Designing a minibinder for the bacterial DNA damage-inducible protein YebG

Target sequence: MAVEVKYVVVRNGEEKMTFASKKEADAYDKMLDLADNLGEWLQQAPLALDEEQRDTLSFFLAEHKEMLTHILRGGAPQQADAKAAKPKGEKKAAAKAEGASEKQAA

Starting binder sequence: NNNGGEILSVSFTLEIIIERKPDSVIYTFLLTAEYLEKGKKRPRRVIATERVEGPRDLTEKEKNIVIASLKRALEVHNGFDLKNAPIPTKFIEQ

All structures and binding outcomes here were predicted by computer, and none was measured in an experiment.

1. The binder mutation R42G was predicted to be harmless. In its loop, R42 had formed salt bridges with the target's D29, D33 and D36, hydrogen-bonded to the D29 backbone and packed against L32. Glycine only grazed target V10 and R11, while binder P43 gained packing on V10. The salt bridges were apparently dispensable here, but with no gain the starting design remained the parent sequence.

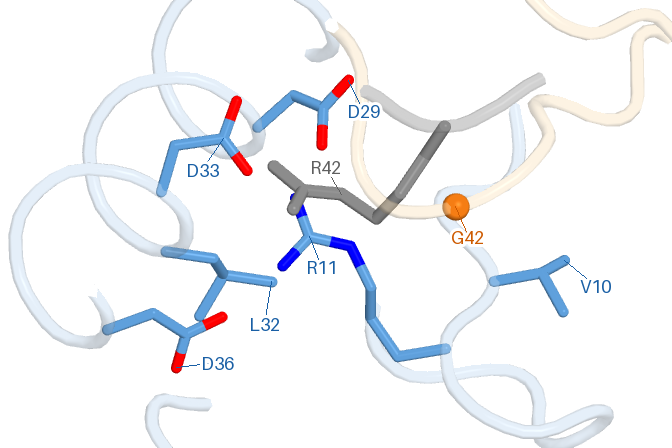
R42G near target V10, R11, D29, L32, D33 and D36, with the old side chain gray, the new one orange and the target's residues blue. The close-ups each come from a single predicted structure, whose polar contacts are dashed; the text counts only contacts that most of the models share.

2. K41Y, in the same loop, was predicted to be very harmful. Lysine had only brushed target D33 and N37, yet with tyrosine the binder could not be placed with confidence. Such light contacts did not explain the loss, although a flexible, positive side chain may have suited this acidic neighborhood.

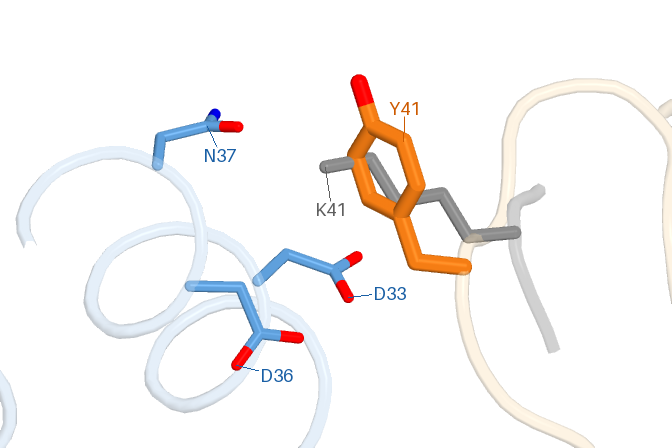
K41Y with target D33, D36 and N37.

3. R45L, in the binder's third strand, was predicted to be helpful and entered the parent sequence. Arginine had offered only backbone hydrogen bonding to V8, in a target strand. Leucine kept that pairing and also packed against V8, while binder H77 gained contact with target V5. A nonpolar side chain probably complemented the valine better than a charged one.

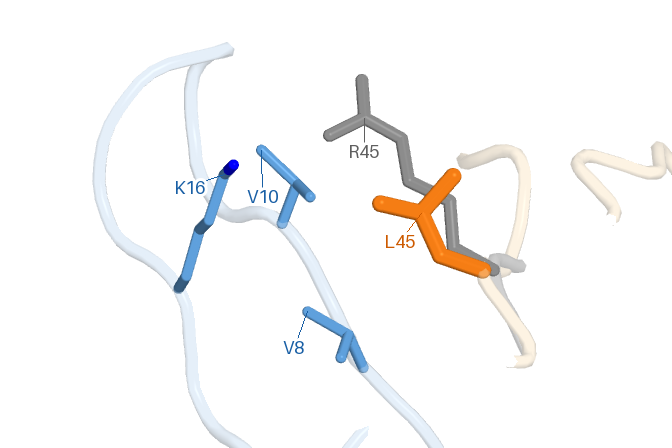
R45L with target V8, V10 and K16.

4. E50M, farther along that strand, was predicted to be harmless but no improvement, and was not kept. Glutamate had packed on target V3, and methionine reached M1 and A2 as well, while binder H77 lost its contact with target V5. Covering more of the target's N-terminus brought no net benefit.

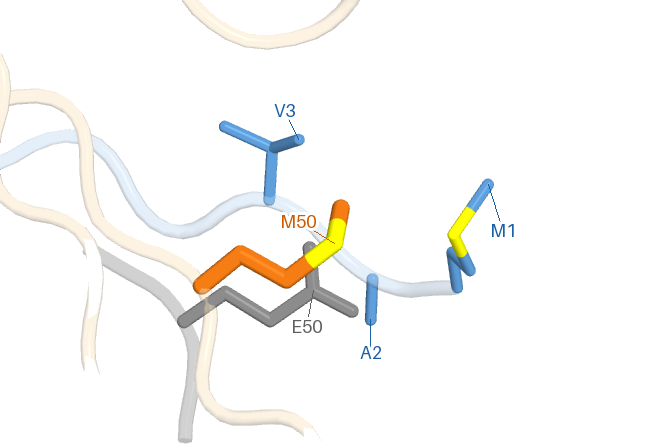
E50M with target M1, A2 and V3.

5. Together, the loop mutations N3Y and R42H were predicted to be very harmful. N3 had made no lasting contact, whereas R42 had bridged to target D29, D33 and D36. The variant had no reliable binding position. Since glycine had been tolerated at 42 in the starting design, losing those salt bridges was an incomplete explanation.

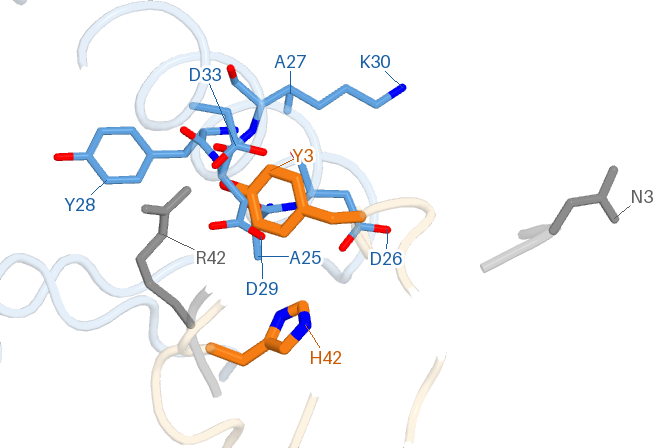
R42H and N3Y, laid onto the earlier pose, with target residues including D26, D29, K30 and D33.

6. N1R with V46T was predicted to be harmless, and the parent sequence stayed as it was. Arginine at the binder's N-terminus lost the backbone hydrogen bond that N1 had made to target D26. Threonine, branched like valine, preserved the third strand's packing on target Y7. Binder K40 gained salt bridges to target D29 and D33, but binder E37 came near the like-charged D29, so gains and losses may have balanced.

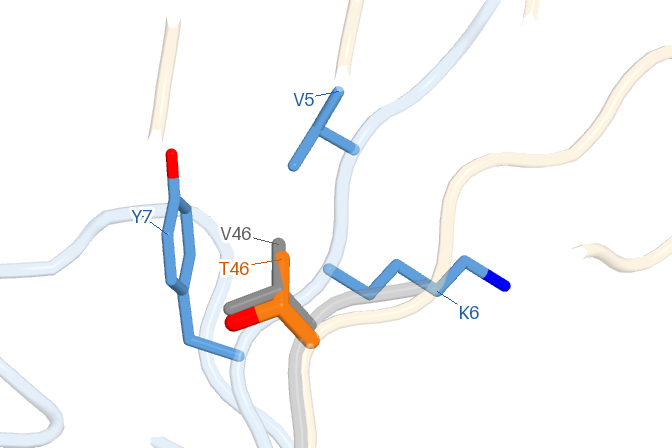
V46T with target V5, K6 and Y7.

7. A harmful effect was predicted for L45M with N78D. Methionine retained leucine's backbone bonding and packing with target V8. In a binder loop, aspartate kept asparagine's packing on target Y7 and added a hydrogen bond to it. The only contact lost was the packing of binder T49 on target E4, which neither explained the decline well nor singled out a mutation.

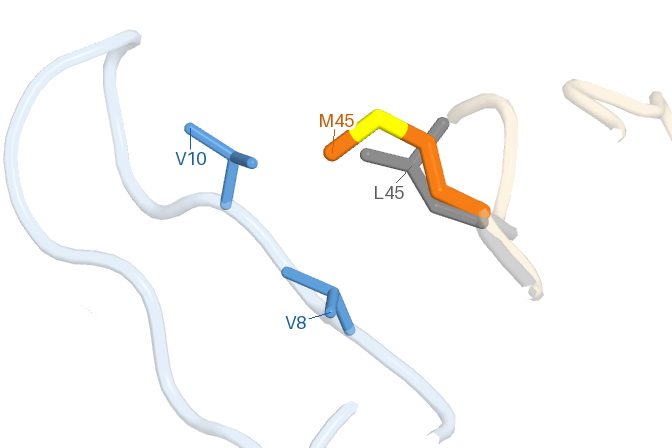
L45M with target V8 and V10, the old binder laid onto the new pose.

8. K41I with the reversion L45R was predicted to be very harmful. The parent had leucine packed on target V8 and lysine skimming D33, D36 and N37, but the variant could not be docked convincingly. R45 had been compatible with docking in the starting design, so suspicion fell on replacing K41, as in variant 2.

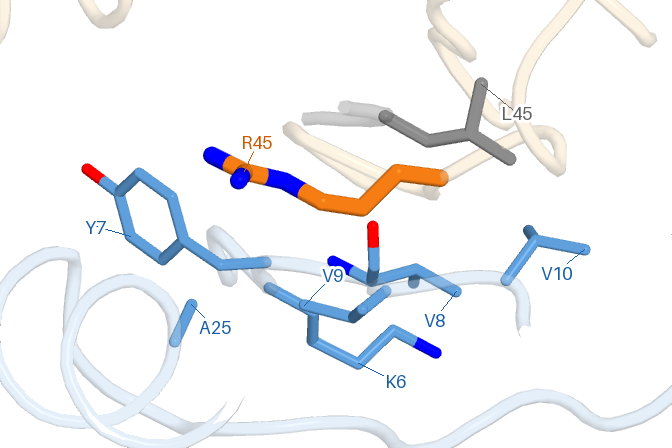
L45R, laid onto the earlier pose, with target K6 through V10 and A25.

9. The adjacent strand mutations L45Y and V46P were predicted to be very harmful. Tyrosine kept leucine's contacts with target V8 and reached V10, and proline packed on Y7 as valine had. However, binder R44 lost its packing on target V9 and A25. Proline lacks a backbone NH and fits poorly in strands, so it may have distorted this segment, though the bulkier tyrosine could also have contributed.

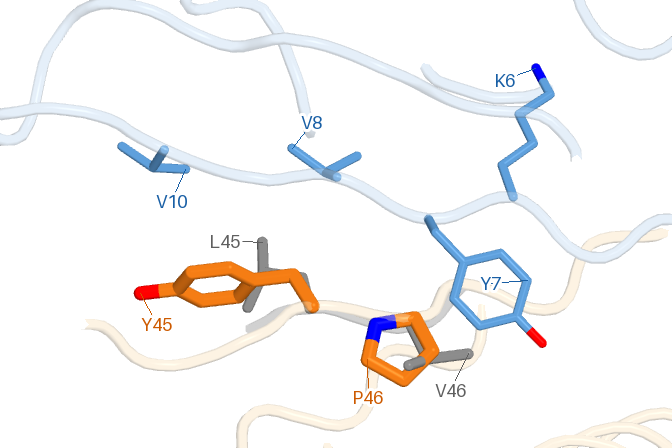
L45Y and V46P with target K6, Y7, V8 and V10, the old binder laid onto the new pose.

10. For N1R with L45E, the prediction was very harmful. N1 had hydrogen-bonded through its backbone to target D26 and L45 had packed on V8, but no dependable complex emerged for the variant. Because N1R had been tolerated in variant 6, the likelier cause was the charged glutamate facing a nonpolar valine.

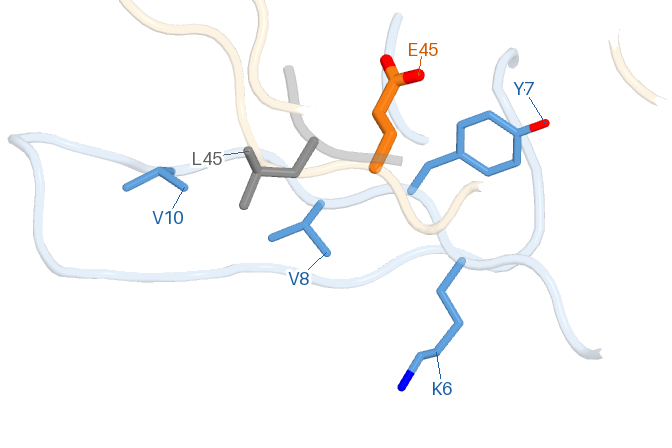
L45E, laid onto the earlier pose, with target K6, Y7, V8 and V10.

11. The loop mutations K40Y and N78P were predicted to be helpful, and both joined the parent sequence. Lysine had scarcely reached target D29, whereas tyrosine lay against D26, D29 and K30 of the target helix and hydrogen-bonded to D26. Binder G39 gained a backbone hydrogen bond to K30, and binder K41 packed on D33. Proline gave up asparagine's contact with target Y7, and the binder's packing on target E4 and V5 also disappeared. The ring's broad contact with the helix was a plausible source of the gain, but neither mutation was tested alone.

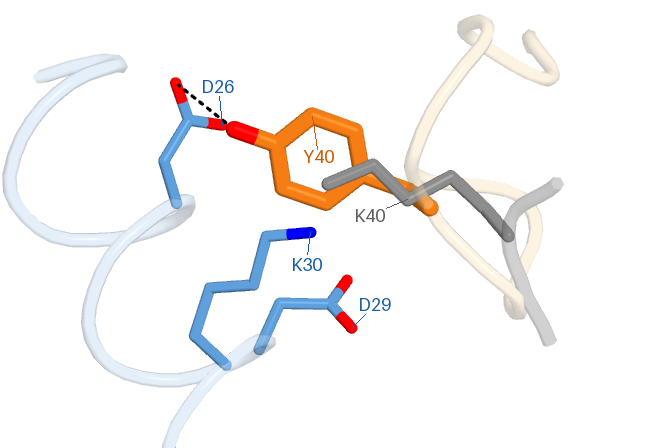
K40Y with target D26, D29 and K30.

12. Reverting with Y40K and L45R was predicted to be harmful. Lysine traded tyrosine's packing and hydrogen bond for a salt bridge to target D26, and sat near the like-charged K22. Binder G39 lost its bond to target K30. Arginine kept the backbone pairing with target V8 but lost the packing and approached the positive K16. At both positions, charge seemed a poor substitute for packing.

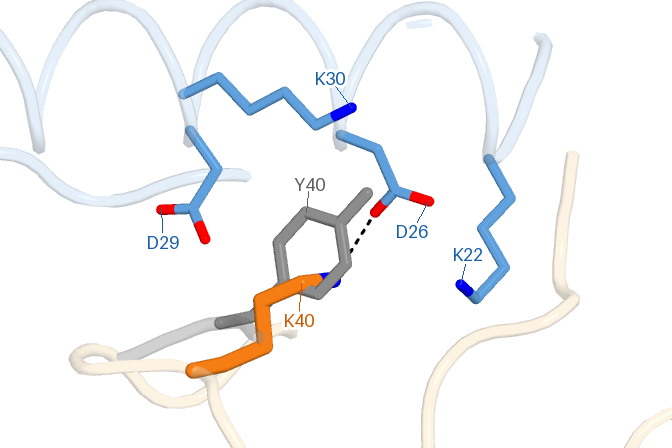
Y40K with target K22, D26, D29 and K30.

13. On its own, L70F in the binder's first helix was predicted to be harmful. Both side chains packed on target V3. Elsewhere, binder I47 gained packing on target V8, but Y40 lost its hydrogen bond to target D26, and R44 left target A25 and approached the like-charged K22. The larger ring may have nudged the binder out of its best fit.

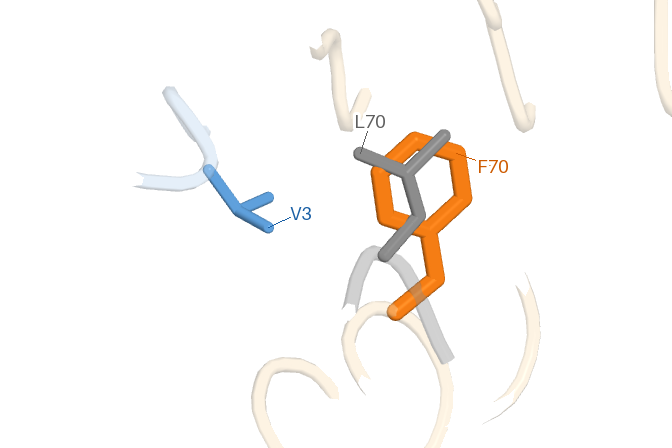
L70F with target V3.

14. Combining K41F with L70F was predicted to be very harmful. K41 had packed on target D33 and L70 on V3, and the variant had no trustworthy placement. L70F alone had still docked, which again suggested that position 41 disfavored a large, uncharged replacement.

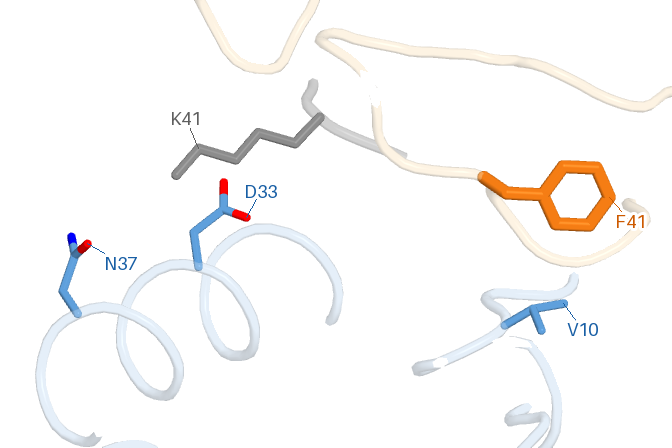
K41F, laid onto the earlier pose, with target V10, D33 and N37.

15. L45P with H77F was predicted to be harmful. Proline retained backbone bonding and packing with target V8. In the loop at 77, phenylalanine packed on target Y7 and K22 but could not make histidine's hydrogen bond to Y7. Binder T49 regained packing on target E4, while R42 lost its hold on target L32 and the D29 backbone, and R44 left target V9 and neared K22. Either a strained strand or the missing hydrogen bond could have been responsible.

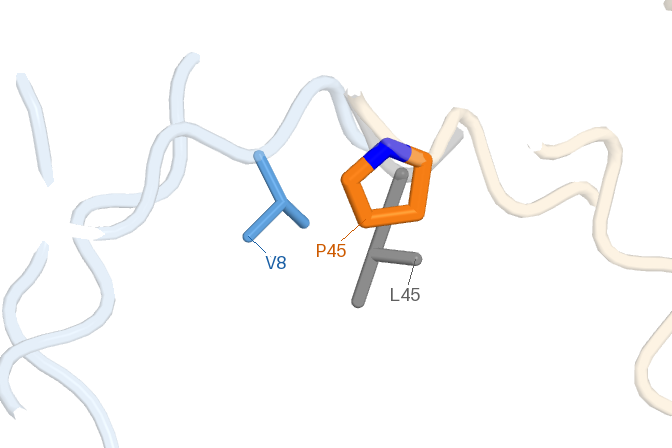
L45P with target V8.

16. N3Y with R42H, now on a parent carrying Y40 and P78, was predicted to be helpful, and both were kept. Tyrosine packed on target K22, where asparagine had made no lasting contact. Binder N1 hydrogen-bonded to the backbone of target K22 and K23, and the N2 backbone bonded to K22. Histidine exchanged arginine's contacts with target D29, L32, D33 and D36 for packing on R11, and binder Y40 lost its hydrogen bond to D26. The anchored N-terminus may have outweighed these losses. The contrast with variant 5 showed how much the same mutations depended on the surrounding sequence.

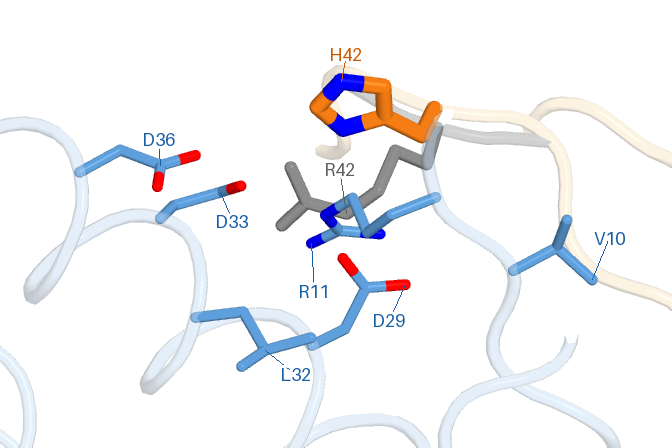
R42H with target V10, R11, D29, L32, D33 and D36.

17. R44A with I47Y, both in the third strand, was predicted to be very harmful. R44 had spanned the target's strand and helix, packing on Y7, V9, A25 and D26 and forming salt bridges with D26 and D29. I47 had paired with the backbone of target K6. The variant found no credible docking position. Alanine could supply neither arginine's reach nor its charge, a likely cause, although I47Y was not tested separately.

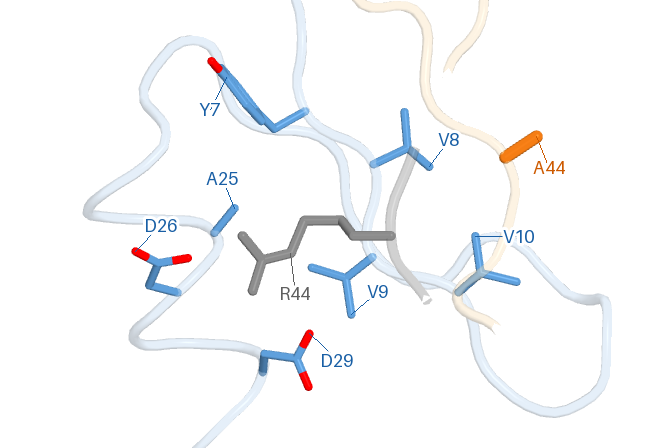
R44A, laid onto the earlier pose, with target Y7 through V10, A25, D26 and D29.

18. A very harmful effect was predicted for L45M with L70F. Methionine kept leucine's contacts with target V8 and V10 and extended to E15, while phenylalanine still packed on V3. Binder I47 gained packing on target V8, but N1 and N2 lost their hydrogen bonds to the target's K22–K23 segment. As in variant 13, the ring at 70 may have disturbed distant contacts, though methionine's share was unknown.

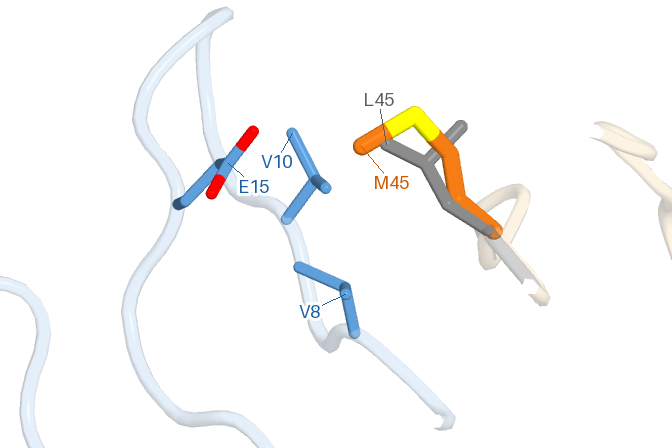
L45M with target V8, V10 and E15.

19. The reversions Y40K and H42R were predicted to be very harmful. Tyrosine had packed on target D26, D29 and K30, and histidine on R11. The binder now took a different position, in which neither lysine nor arginine made lasting contact. This fitted the idea, suggested by variants 5 and 16, that the Y3 design depended on Y40, but the paired mutations left that unproven.

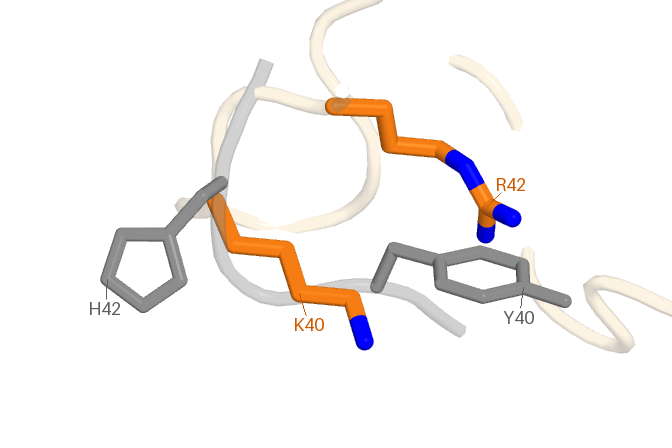
Y40K and H42R, the old binder laid onto the new pose, with no target residue close enough to be drawn.

The best design was variant 16, carrying N3Y, K40Y, R42H, R45L and N78P. It was predicted to bind far better than the starting design, with a confidently modelled interface.

Final binder sequence: NNYGGEILSVSFTLEIIIERKPDSVIYTFLLTAEYLEKGYKHPRLVIATERVEGPRDLTEKEKNIVIASLKRALEVHPGFDLKNAPIPTKFIEQ

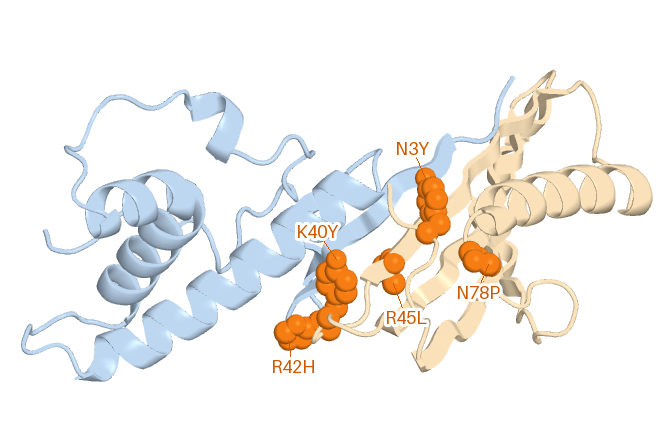
The final complex, with the target pale blue, the binder pale orange and side chains that differ from the start as orange spheres.

The predictions favored a binder that paired with the target's strand and also covered its helix. Binder L45, I47 and T49 made backbone hydrogen bonds to target V8, K6 and E4. Position 45 did best with leucine, a nonpolar side chain against V8 and V10, and position 46 accepted valine or threonine against Y7. Binder H77 offered Y7 both packing and a hydrogen bond, while leucine suited target V3 better than phenylalanine at position 70.

Along the helix, the predictions favored a long, positive side chain at binder position 44, reaching target D26 and D29, an aromatic ring at 40 against D26, D29 and K30, and lysine at 41 beside D33. Once Y40 and P78 were present, they also favored Y3 against target K22 together with H42 against R11, although the support for most of these choices came from paired mutations.

The predictions argued against charge at 45, large uncharged residues at 41, extra bulk at 70 and, less directly, proline in the pairing strand. Although the target helix was rich in aspartate, salt bridges from binder positions 40 and 42 were not needed, and designs with close packing there were predicted to do better.